The target was phosphatidylethanolamine-binding protein, a member of a family known for a small pocket that accepts anionic groups. The site covered a pocket, the loops around its rim and the end of the protein chain. The binder was a nanobody, numbered here sequentially rather than by an antibody scheme.

Target sequence: MPLTLSSPAFHHNEEIPQKYTCEGTEVSPPLDVSNPPEGTKSFALIVDDPDAPDPKAPKMTWIHWVFYNLPVNVSTIPEKSAAAPAGSLPGLNSWKKIGYGGPCPPIGQHRYFHKLYALDILLPDLKNPGKEKLLDAMKGHILEEATLIGLYQKRKH

Starting nanobody: QVQLQESGGGLVQAGGSLRLSCAASGNTSNIYEMGWYRQAPGKERELVASITSDGSTDYADSVKGRFTISRDNAKNTVYLQMNSLKPEDTAVYYCAADLLVYPDDGDFPGYYTRYWGQGTQVTVSS

Here is the predicted structure of the unmutated complex.
Amino acid sequence: MPLTLSSPAFHHNEEIPQKYTCEGTEVSPPLDVSNPPEGTKSFALIVDDPDAPDPKAPKMTWIHWVFYNLPVNVSTIPEKSAAAPAGSLPGLNSWKKIGYGGPCPPIGQHRYFHKLYALDILLPDLKNPGKEKLLDAMKGHILEEATLIGLYQKRKH
Amino acid sequence: QVQLQESGGGLVQAGGSLRLSCAASGNTSNIYEMGWYRQAPGKERELVASITSDGSTDYADSVKGRFTISRDNAKNTVYLQMNSLKPEDTAVYYCAADLLVYPDDGDFPGYYTRYWGQGTQVTVSS
């Protein structure tokens, strides 16, 4: 069984409920981790949106959530996980803050990639790393990765 | 940081009027759009009306012709004039502001940050 990232709140390629977006309370969504490969010592998560500002003319990837060193015994990440789930260390999003920032797409429907990495090490404290610093630190240590994609478009008439 | 303060809610008879105000304070220079959302018990928040910094407006179909959004740029304040109120307009009304966020390596807006007020209750009795 492959490493799987899922959510009780939305299915893969389906809309993210408003609760987890800038149009709602903007708390982090609940996530479930299953089937970690043998040898997993920790997990990391990067949530990003490659469709910014407009999916018809994307210019950048916007980073929504970064955390690492999630303990291997964690199978459930509750909603409202503050800067990072208990036992893990946070990183910086594209708003230059630690923790979760919800979907708030400027134009059109965007894709939100929740990428989970199973690592064969515990990383040292990287001191609130951005996505690229975390990816560099994980290089050579990724056993498996899983992706959950949510969709969101702001309500307008 | 931006803070939003709503005022003007209350109890009103069907057919009556109310005027909501939302004053923005703090670092308001990048506010692109302000608006009003409402949330009735057991329902999701829905957009009621919004106004951009250049004056363009958007209204939910259920309020067109009855509600008017306006702004006072000097005071960083938006208003919602609600006329011909109906019991189905009963909700908590929230002010929202979207601020433009520019990436460090670009001079284009990349994304928004959304701020909310604490909400003001509007109750329309029959």
């Amino acid at each position: 069984m492959p490493l799987t990232l899922s959510s009780p709140a939305f299915h893969h390629n389906e809309e993210i409920p408003q609760k987890y977006t800038c149009e709602g309370t903007e708390v982090s969504p609940p996530l479930d981790v299953s089937n970690p490969p043998e040898g997993t010592k920790s997990f990391a998560l990067i949530v990003d949106d490659p469709d910014a500002p407009d999916p018809k003319a994307p210019k950048m990837t916007w980073i929504h959530w970064v955390f690492y060193n999630l303990p291997v015994n964690v199978s459930t990440i509750p909603e409202k996980s503050a800067a990072a789930p208990a036992g893990s260390l946070p990183g910086l999003n594209s708003w230059k803050k630690i923790g979760y920032g919800g979907p708030c797409p400027p134009i059109g429907q965007h894709r939100y990639f929740h990428k989970l990495y199973a690592l064969d090490i515990l990383l040292p404290d990287l001191k609130n790393p951005g996505k690229e610093k975390l990816l560099d630190a994980m290089k050579g240590h990724i056993l498996e990765e899983a992706t959950l994609i949510g969709l969101y478009q702001k309500r307008k008439h | 940081q931006v803070q939003l303060q709503e005022s003007g809610g209350g109890l009103v008879q069907a057919g009556g009027s109310l005027r909501l105000s939302c004053a923005a304070s703090g670092n308001t220079s990048n506010i692109y759009e302000m608006g009003w959302y409402r949330q009735a018990p057991g329902k999701e928040r829905e957009l009621v009306a919004s106004i951009t910094s250049d004056g363009s407006t958007d209204y939910a179909d259920s309020v067109k012709g009855r509600f008017t959004i306006s702004r006072d740029n000097a005071k960083n304040t938006v208003y919602l004039q609600m006329n011909s109120l109906k019991p189905e307009d009963t909700a908590v009304y929230y002010c929202a502001a979207d601020l433009l966020v520019y990436p460090d390596d670009g001079d284009f807006p990349g994304y928004y940050t959304r701020y909310w007020g604490q909400g003001t209750q509007v109750t329309v009795s029959s």

Every structure and outcome here reflected a computer model's view of the interface, not a laboratory measurement.

The target's strands supplied D49, W62, H64 and Y112 to the site, and its loops supplied C22, E23, K59, M60, W95, K96, C104 to P106 and the tail from K154 to H157. The nanobody met this surface mainly with its third binding loop, CDR3, helped by framework contacts to target Q18, E23 and H157. Each mutant was made from, and compared with, the best design so far, called the parent.

The first mutant changed P to K at position 103 and F to G at position 108, both in CDR3. With these changes, the binder was expected to bind much less tightly. Binder P103 had rested on target M60, and binder F108 on target K59 and M60, but the mutant could not be placed reliably. Losing both nonpolar rings probably cost packing and loop shape.

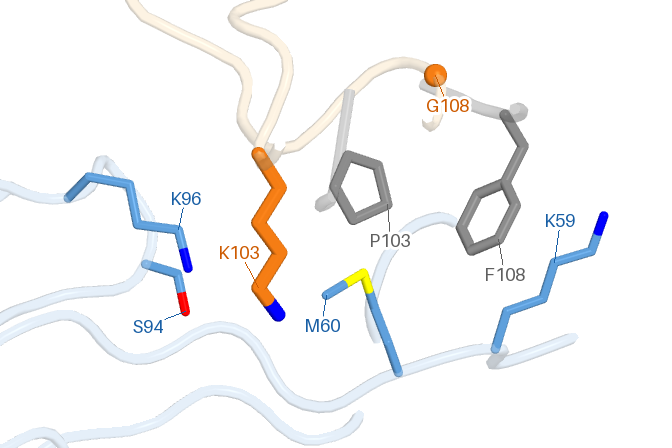
P to K at 103 and F to G at 108, laid onto the parent's pose, with old side chains gray, new ones orange and target K59, M60, S94 and K96 blue. Each close-up shows one of several predicted models, with close polar atoms joined by dashes; the description keeps to bonds found in a majority of the models.

Bearing L to G at position 99 and G to A at position 110, both in CDR3, the binder was predicted to bind more strongly. Position 99 made no lasting contact either way. Binder G110 had only grazed the target, whereas alanine's methyl group settled against target M60 and W62. Binder D58 also gained contact with the target's tail. Filling a small nonpolar gap was a plausible reason, though neither change was tested alone. This mutant became the parent.

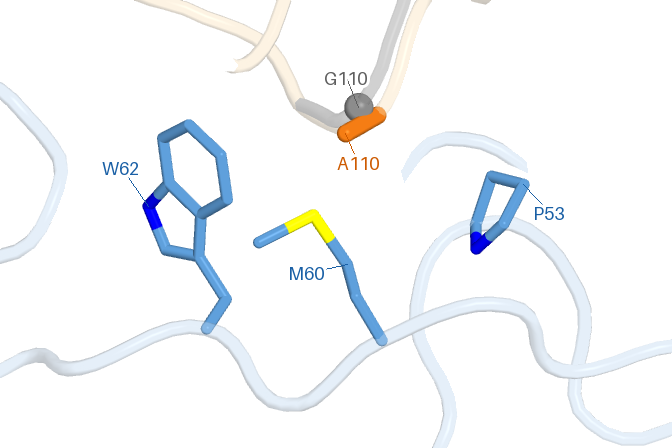
G to A at 110, with target P53, M60 and W62.

For Y to R at position 111 in CDR3, the predicted call was far worse. The tyrosine had hydrogen-bonded to target D49, H64 and Y112 while lying among target A52, W62, H64, W95 and C104 to P106. Arginine gave no dependable pose. Its flexible, charged side chain presumably could not replace a flat ring in that pocket.

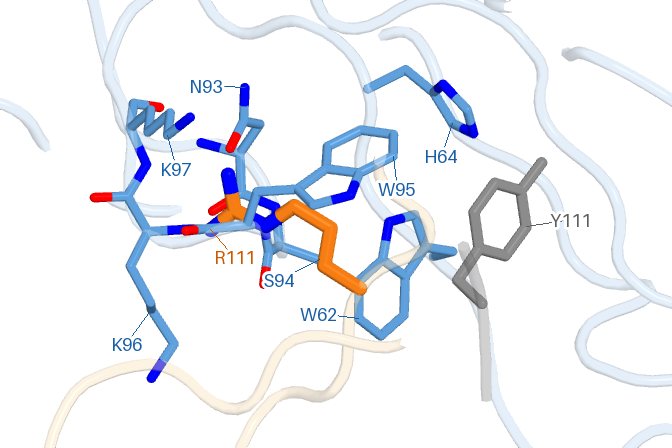
Y to R at 111, laid onto the parent's pose, near target W62, H64, W95 and K96.

With P to L at position 103, the binder was expected to bind much less tightly. The proline's contact with target M60 gave way to an uncertain pose. Leucine is also nonpolar, so proline's compactness or its restraint on the backbone probably mattered.

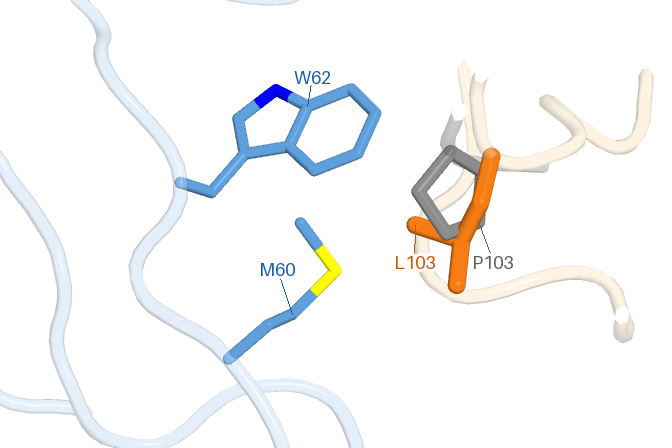
P to L at 103, with target M60 and W62.

Bearing L to P at position 100 in CDR3, the binder was predicted to bind less strongly. Neither residue held on to the target, but elsewhere binder Y37 lost its hydrogen bond to target E23, and binder E33 switched its salt bridge from target K154 to K156. Proline may have bent the loop unfavorably.

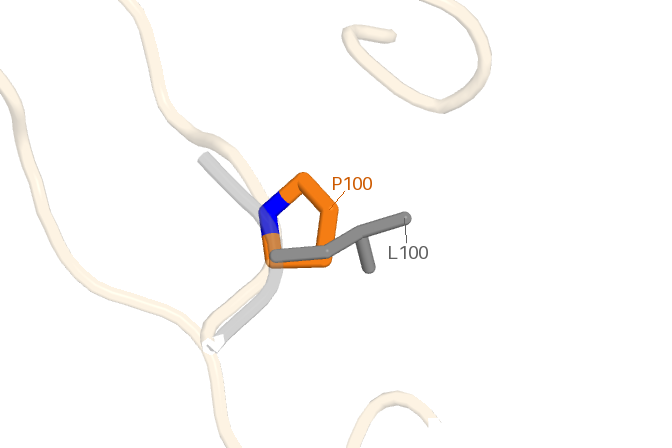
L to P at 100, with no target residue near enough to draw.

For Y to T at position 112 in CDR3, the predicted call was better. The tyrosine had leaned on target C104, P106 and K154, with a backbone hydrogen bond to target W95. Threonine kept the P106 contact and hydrogen-bonded to K154 and the backbone of C104. A short polar side chain seemed to suit this rim, even though binder E33, Y37 and D58 lost contacts. The change was carried forward.

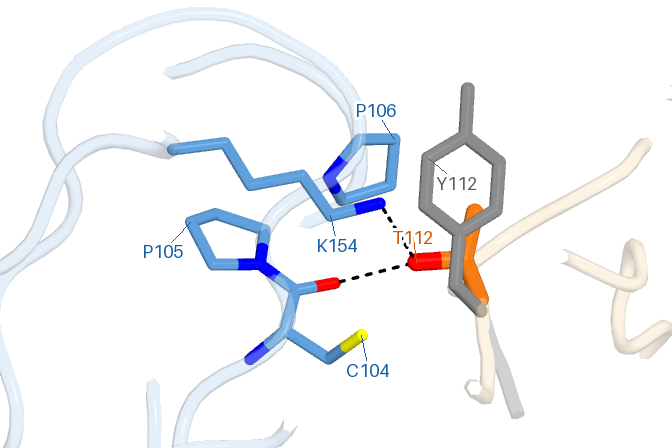
Y to T at 112, with target C104, P105, P106 and K154.

With Y to L at position 111 and T to S at position 113, both in CDR3, the binder was expected to bind much less tightly. The pose moved, and leucine merely brushed target P106 in place of the tyrosine's pocket network. Serine lost the threonine's faint contact with target W95 and C104. The vacated pocket was the likelier cause.

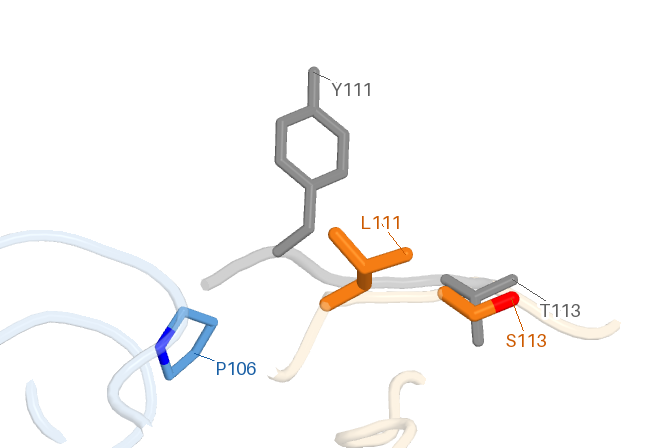
Y to L at 111 and T to S at 113, with the parent laid onto the mutant's pose, near target P106.

Bearing A to V at position 110 and R to K at position 114 in CDR3, the binder was predicted to bind less strongly. Valine added target A52 and P53 to alanine's contacts, but binder F108 came off target M60. Lysine stayed against target C22 without the arginine's salt bridge to target E23. Either crowding or the lost charge pair could have been responsible.

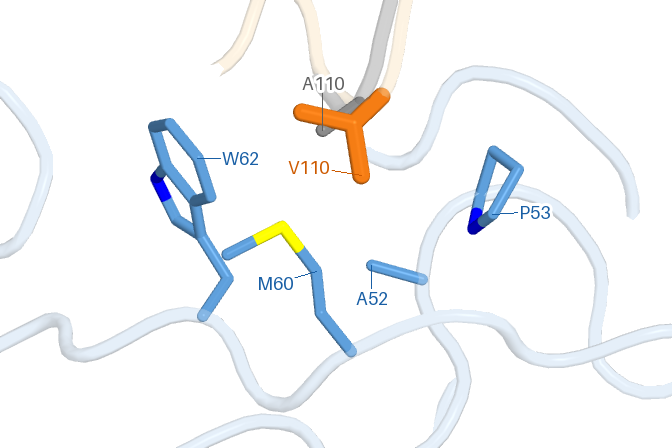
A to V at 110, with target A52, P53, M60 and W62.

For S to R at position 53 in CDR2, the predicted call was essentially no difference. Neither side chain engaged the target, which probably explained why a large charged residue was tolerated. The parent kept its serine.

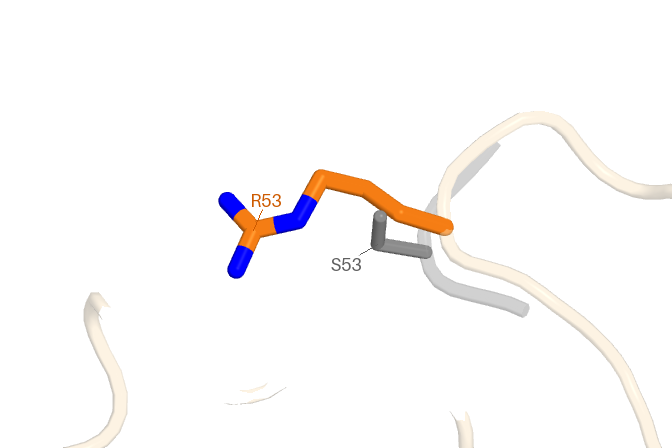
S to R at 53, with no target residue within drawing range.

With Y to W at position 32 in CDR1 and S to R at position 53, the binder was expected to bind more tightly. The tyrosine had skimmed target K154, and neither new residue made lasting contact. Elsewhere, binder Y37 and D58 gained hydrogen bonds to target E23 and H157, and binder D98 a salt bridge to target K154. Arginine alone had been neutral, which pointed to an indirect effect of tryptophan or of the pair. Both changes entered the parent.

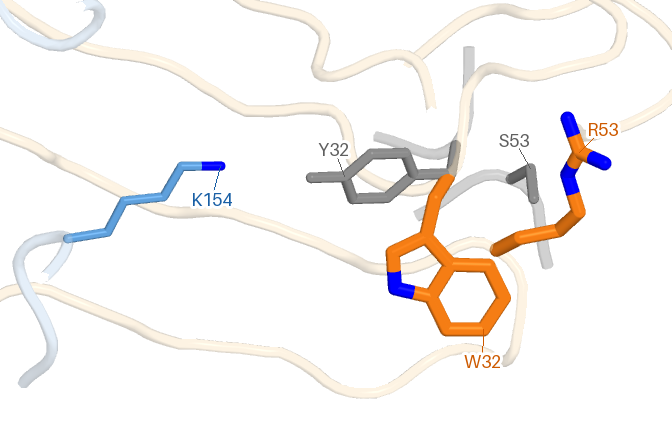
Y to W at 32 and S to R at 53, with target K154.

Bearing D to N at position 58 in CDR2 and A to L at position 110, the binder was predicted to bind far less strongly. The aspartate had hydrogen-bonded to the backbone of target H157, while asparagine only grazed the tail. Leucine met target M60 and W62 as alanine had, but binder P103 left M60 and binder D104 lost its salt bridge to target K96. Extra bulk may have displaced the loop, though the lost charge could also have contributed.

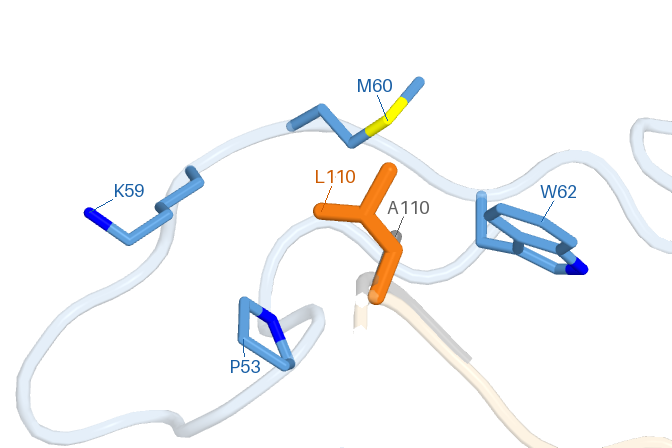
A to L at 110, with target P53, K59, M60 and W62.

For D to E at position 98 in CDR3, the predicted call was worse. The salt bridge to target K154 survived, but binder T113 lost its hydrogen bond to target W95, and binder D58 its packing against target H157. The longer side chain may have kept the charge pair at the expense of the surrounding fit.

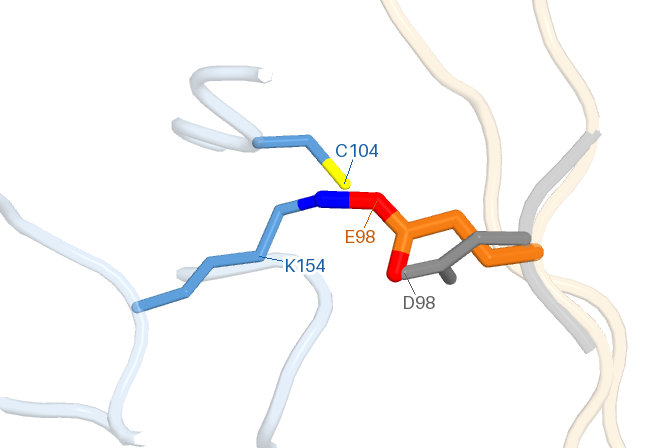
D to E at 98, with target C104 and K154.

With Y to F at position 111, the binder was expected to bind much less tightly. The ring still lay against target W62, H64 and W95, but the hydrogen bonds to target D49, H64 and Y112 vanished, as did those from binder T112 and T113 to target W95. Only a hydroxyl had been removed, suggesting that it anchored the ring and steadied the neighboring loop.

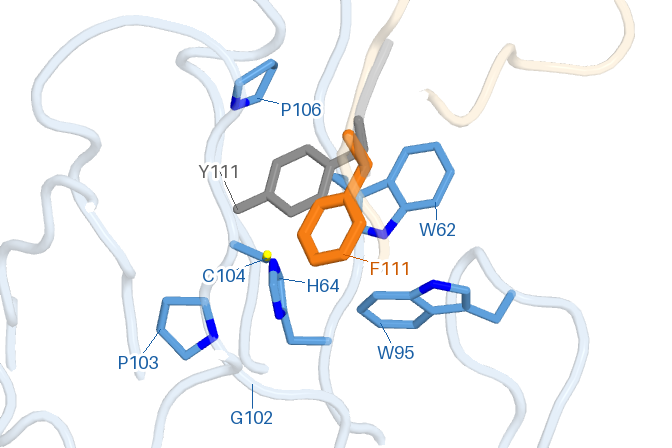
Y to F at 111, with target W62, H64, W95, C104 and P106.

Bearing P to G at position 103 and T to N at position 112, the binder was predicted to bind less strongly. Glycine retained only a trace of the proline's contact with target M60. Asparagine kept the backbone bond to target W95, but lost the threonine's hydrogen bonds to target C104 and K154 and its contact with target P106. A looser loop and a poorer polar fit were both plausible causes.

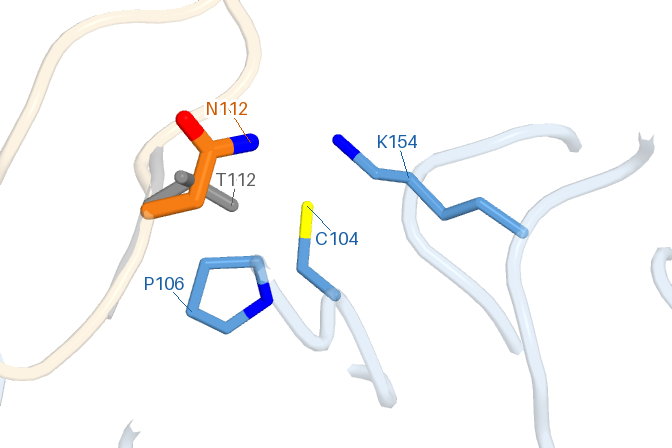
T to N at 112, with target C104, P106 and K154.

For D to Q at position 98 and Y to I at position 111, the predicted call was far worse. No trustworthy pose emerged. Glutamine lacked the charge that had paired with target K154, and isoleucine offered the pocket neither ring nor hydroxyl. Given the earlier mutants at 111, the isoleucine may have been enough to explain it.

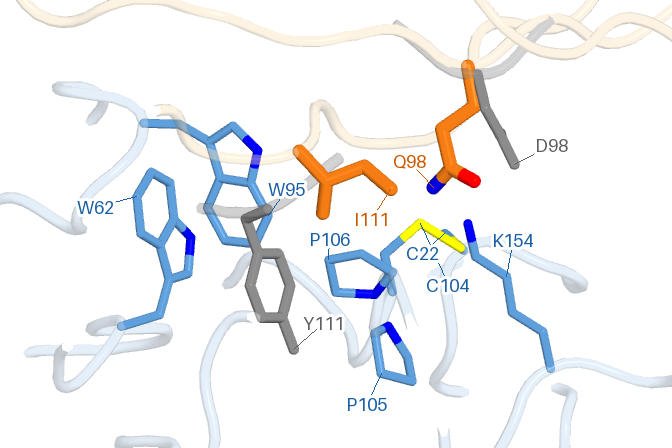
D to Q at 98 and Y to I at 111, laid onto the parent's pose, near target W62, W95, C104 and K154.

With F to Y at position 108 and R to Y at position 114, the binder was expected to bind much less tightly. Binder Y108 kept the phenylalanine's contacts with target P53 and K59 but lost M60. Binder Y114 spread from target C22 onto E23, C104 and K154, and removed a positive charge close to K154. Binder T113 lost its bond to target W95, but the contacts did not readily explain so large a drop.

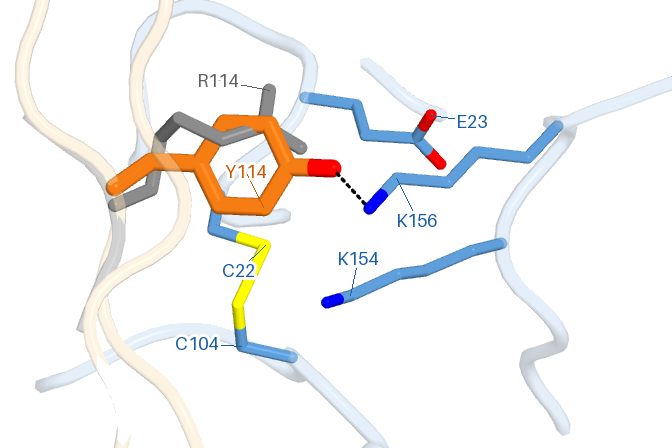
R to Y at 114, with target C22, E23, C104, K154 and K156.

Bearing F to S at position 108 and T to E at position 112, the binder was predicted to bind far less strongly. Serine gave up the ring's contact with target P53 and M60 and scarcely reached target K59. Glutamate formed a salt bridge with target K154 but lost the hydrogen bond to target C104. The new charge pair apparently could not offset those losses.

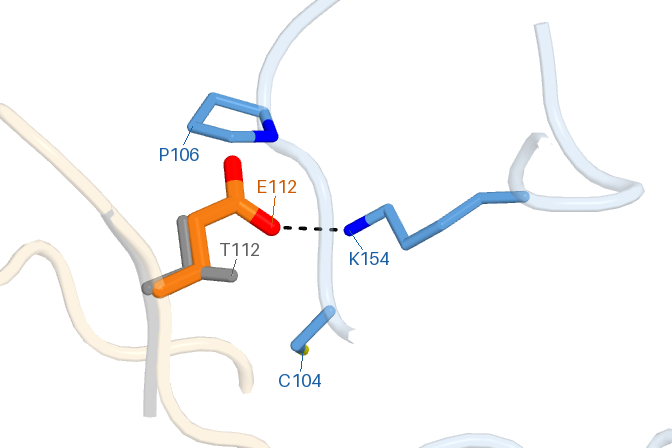
T to E at 112, with target C104, P106 and K154.

For W to Y at position 32 and L to A at position 100, the predicted call was better. The restored tyrosine hydrogen-bonded to target K154, which tryptophan had not engaged, while binder T112 released K154 and moved its packing from target P106 to C104. Position 100 remained out of contact. Since tyrosine had been present in earlier parents, the alanine may have helped by letting the loop settle differently, but the changes were not separated. Both were kept.

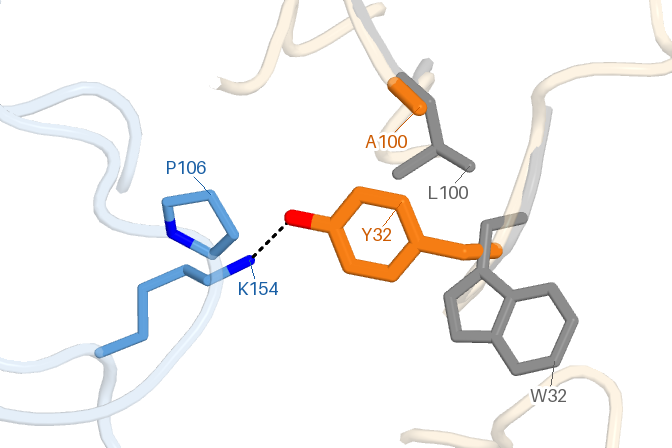
W to Y at 32 and L to A at 100, with target P106 and K154.

That mutant was the best design overall, with a confidently modelled interface and far stronger predicted binding than the start. It carried S to R at position 53, L to G at 99, L to A at 100, G to A at 110 and Y to T at 112.

Final nanobody: QVQLQESGGGLVQAGGSLRLSCAASGNTSNIYEMGWYRQAPGKERELVASITRDGSTDYADSVKGRFTISRDNAKNTVYLQMNSLKPEDTAVYYCAADGAVYPDDGDFPAYTTRYWGQGTQVTVSS

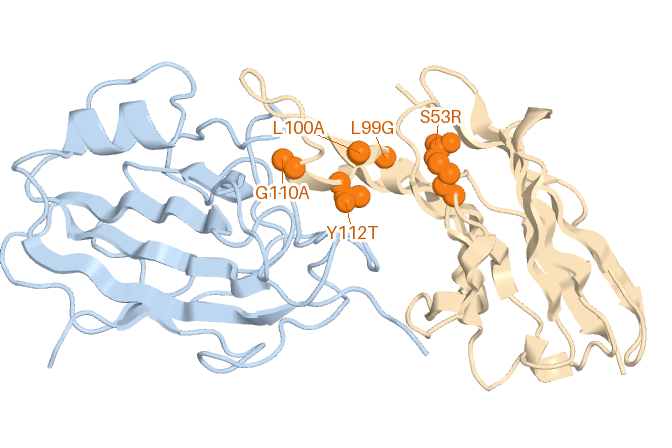
The whole final complex, with the target pale blue, the binder pale orange and side chains that differ from the start as orange spheres.

The predictions favored, above all, tyrosine at binder position 111, with its ring among target W62, H64 and W95 and its hydroxyl reaching target D49, H64 and Y112. Every replacement came with a large predicted loss, even phenylalanine. Around target M60, they favored proline at binder 103, phenylalanine at 108 and a small alanine at 110, although the last two were varied only alongside other changes. On the rim, they favored a short polar threonine at binder 112 near target C104, and aspartate rather than glutamate at binder 98 opposite target K154. Binder Y32, D58 and R114 supported the edges in the best design, on less direct evidence. The predictions argued against proline at binder 100, probably against bulk at 110, and against any added contact or salt bridge that came at the cost of how CDR3 sat in the pocket.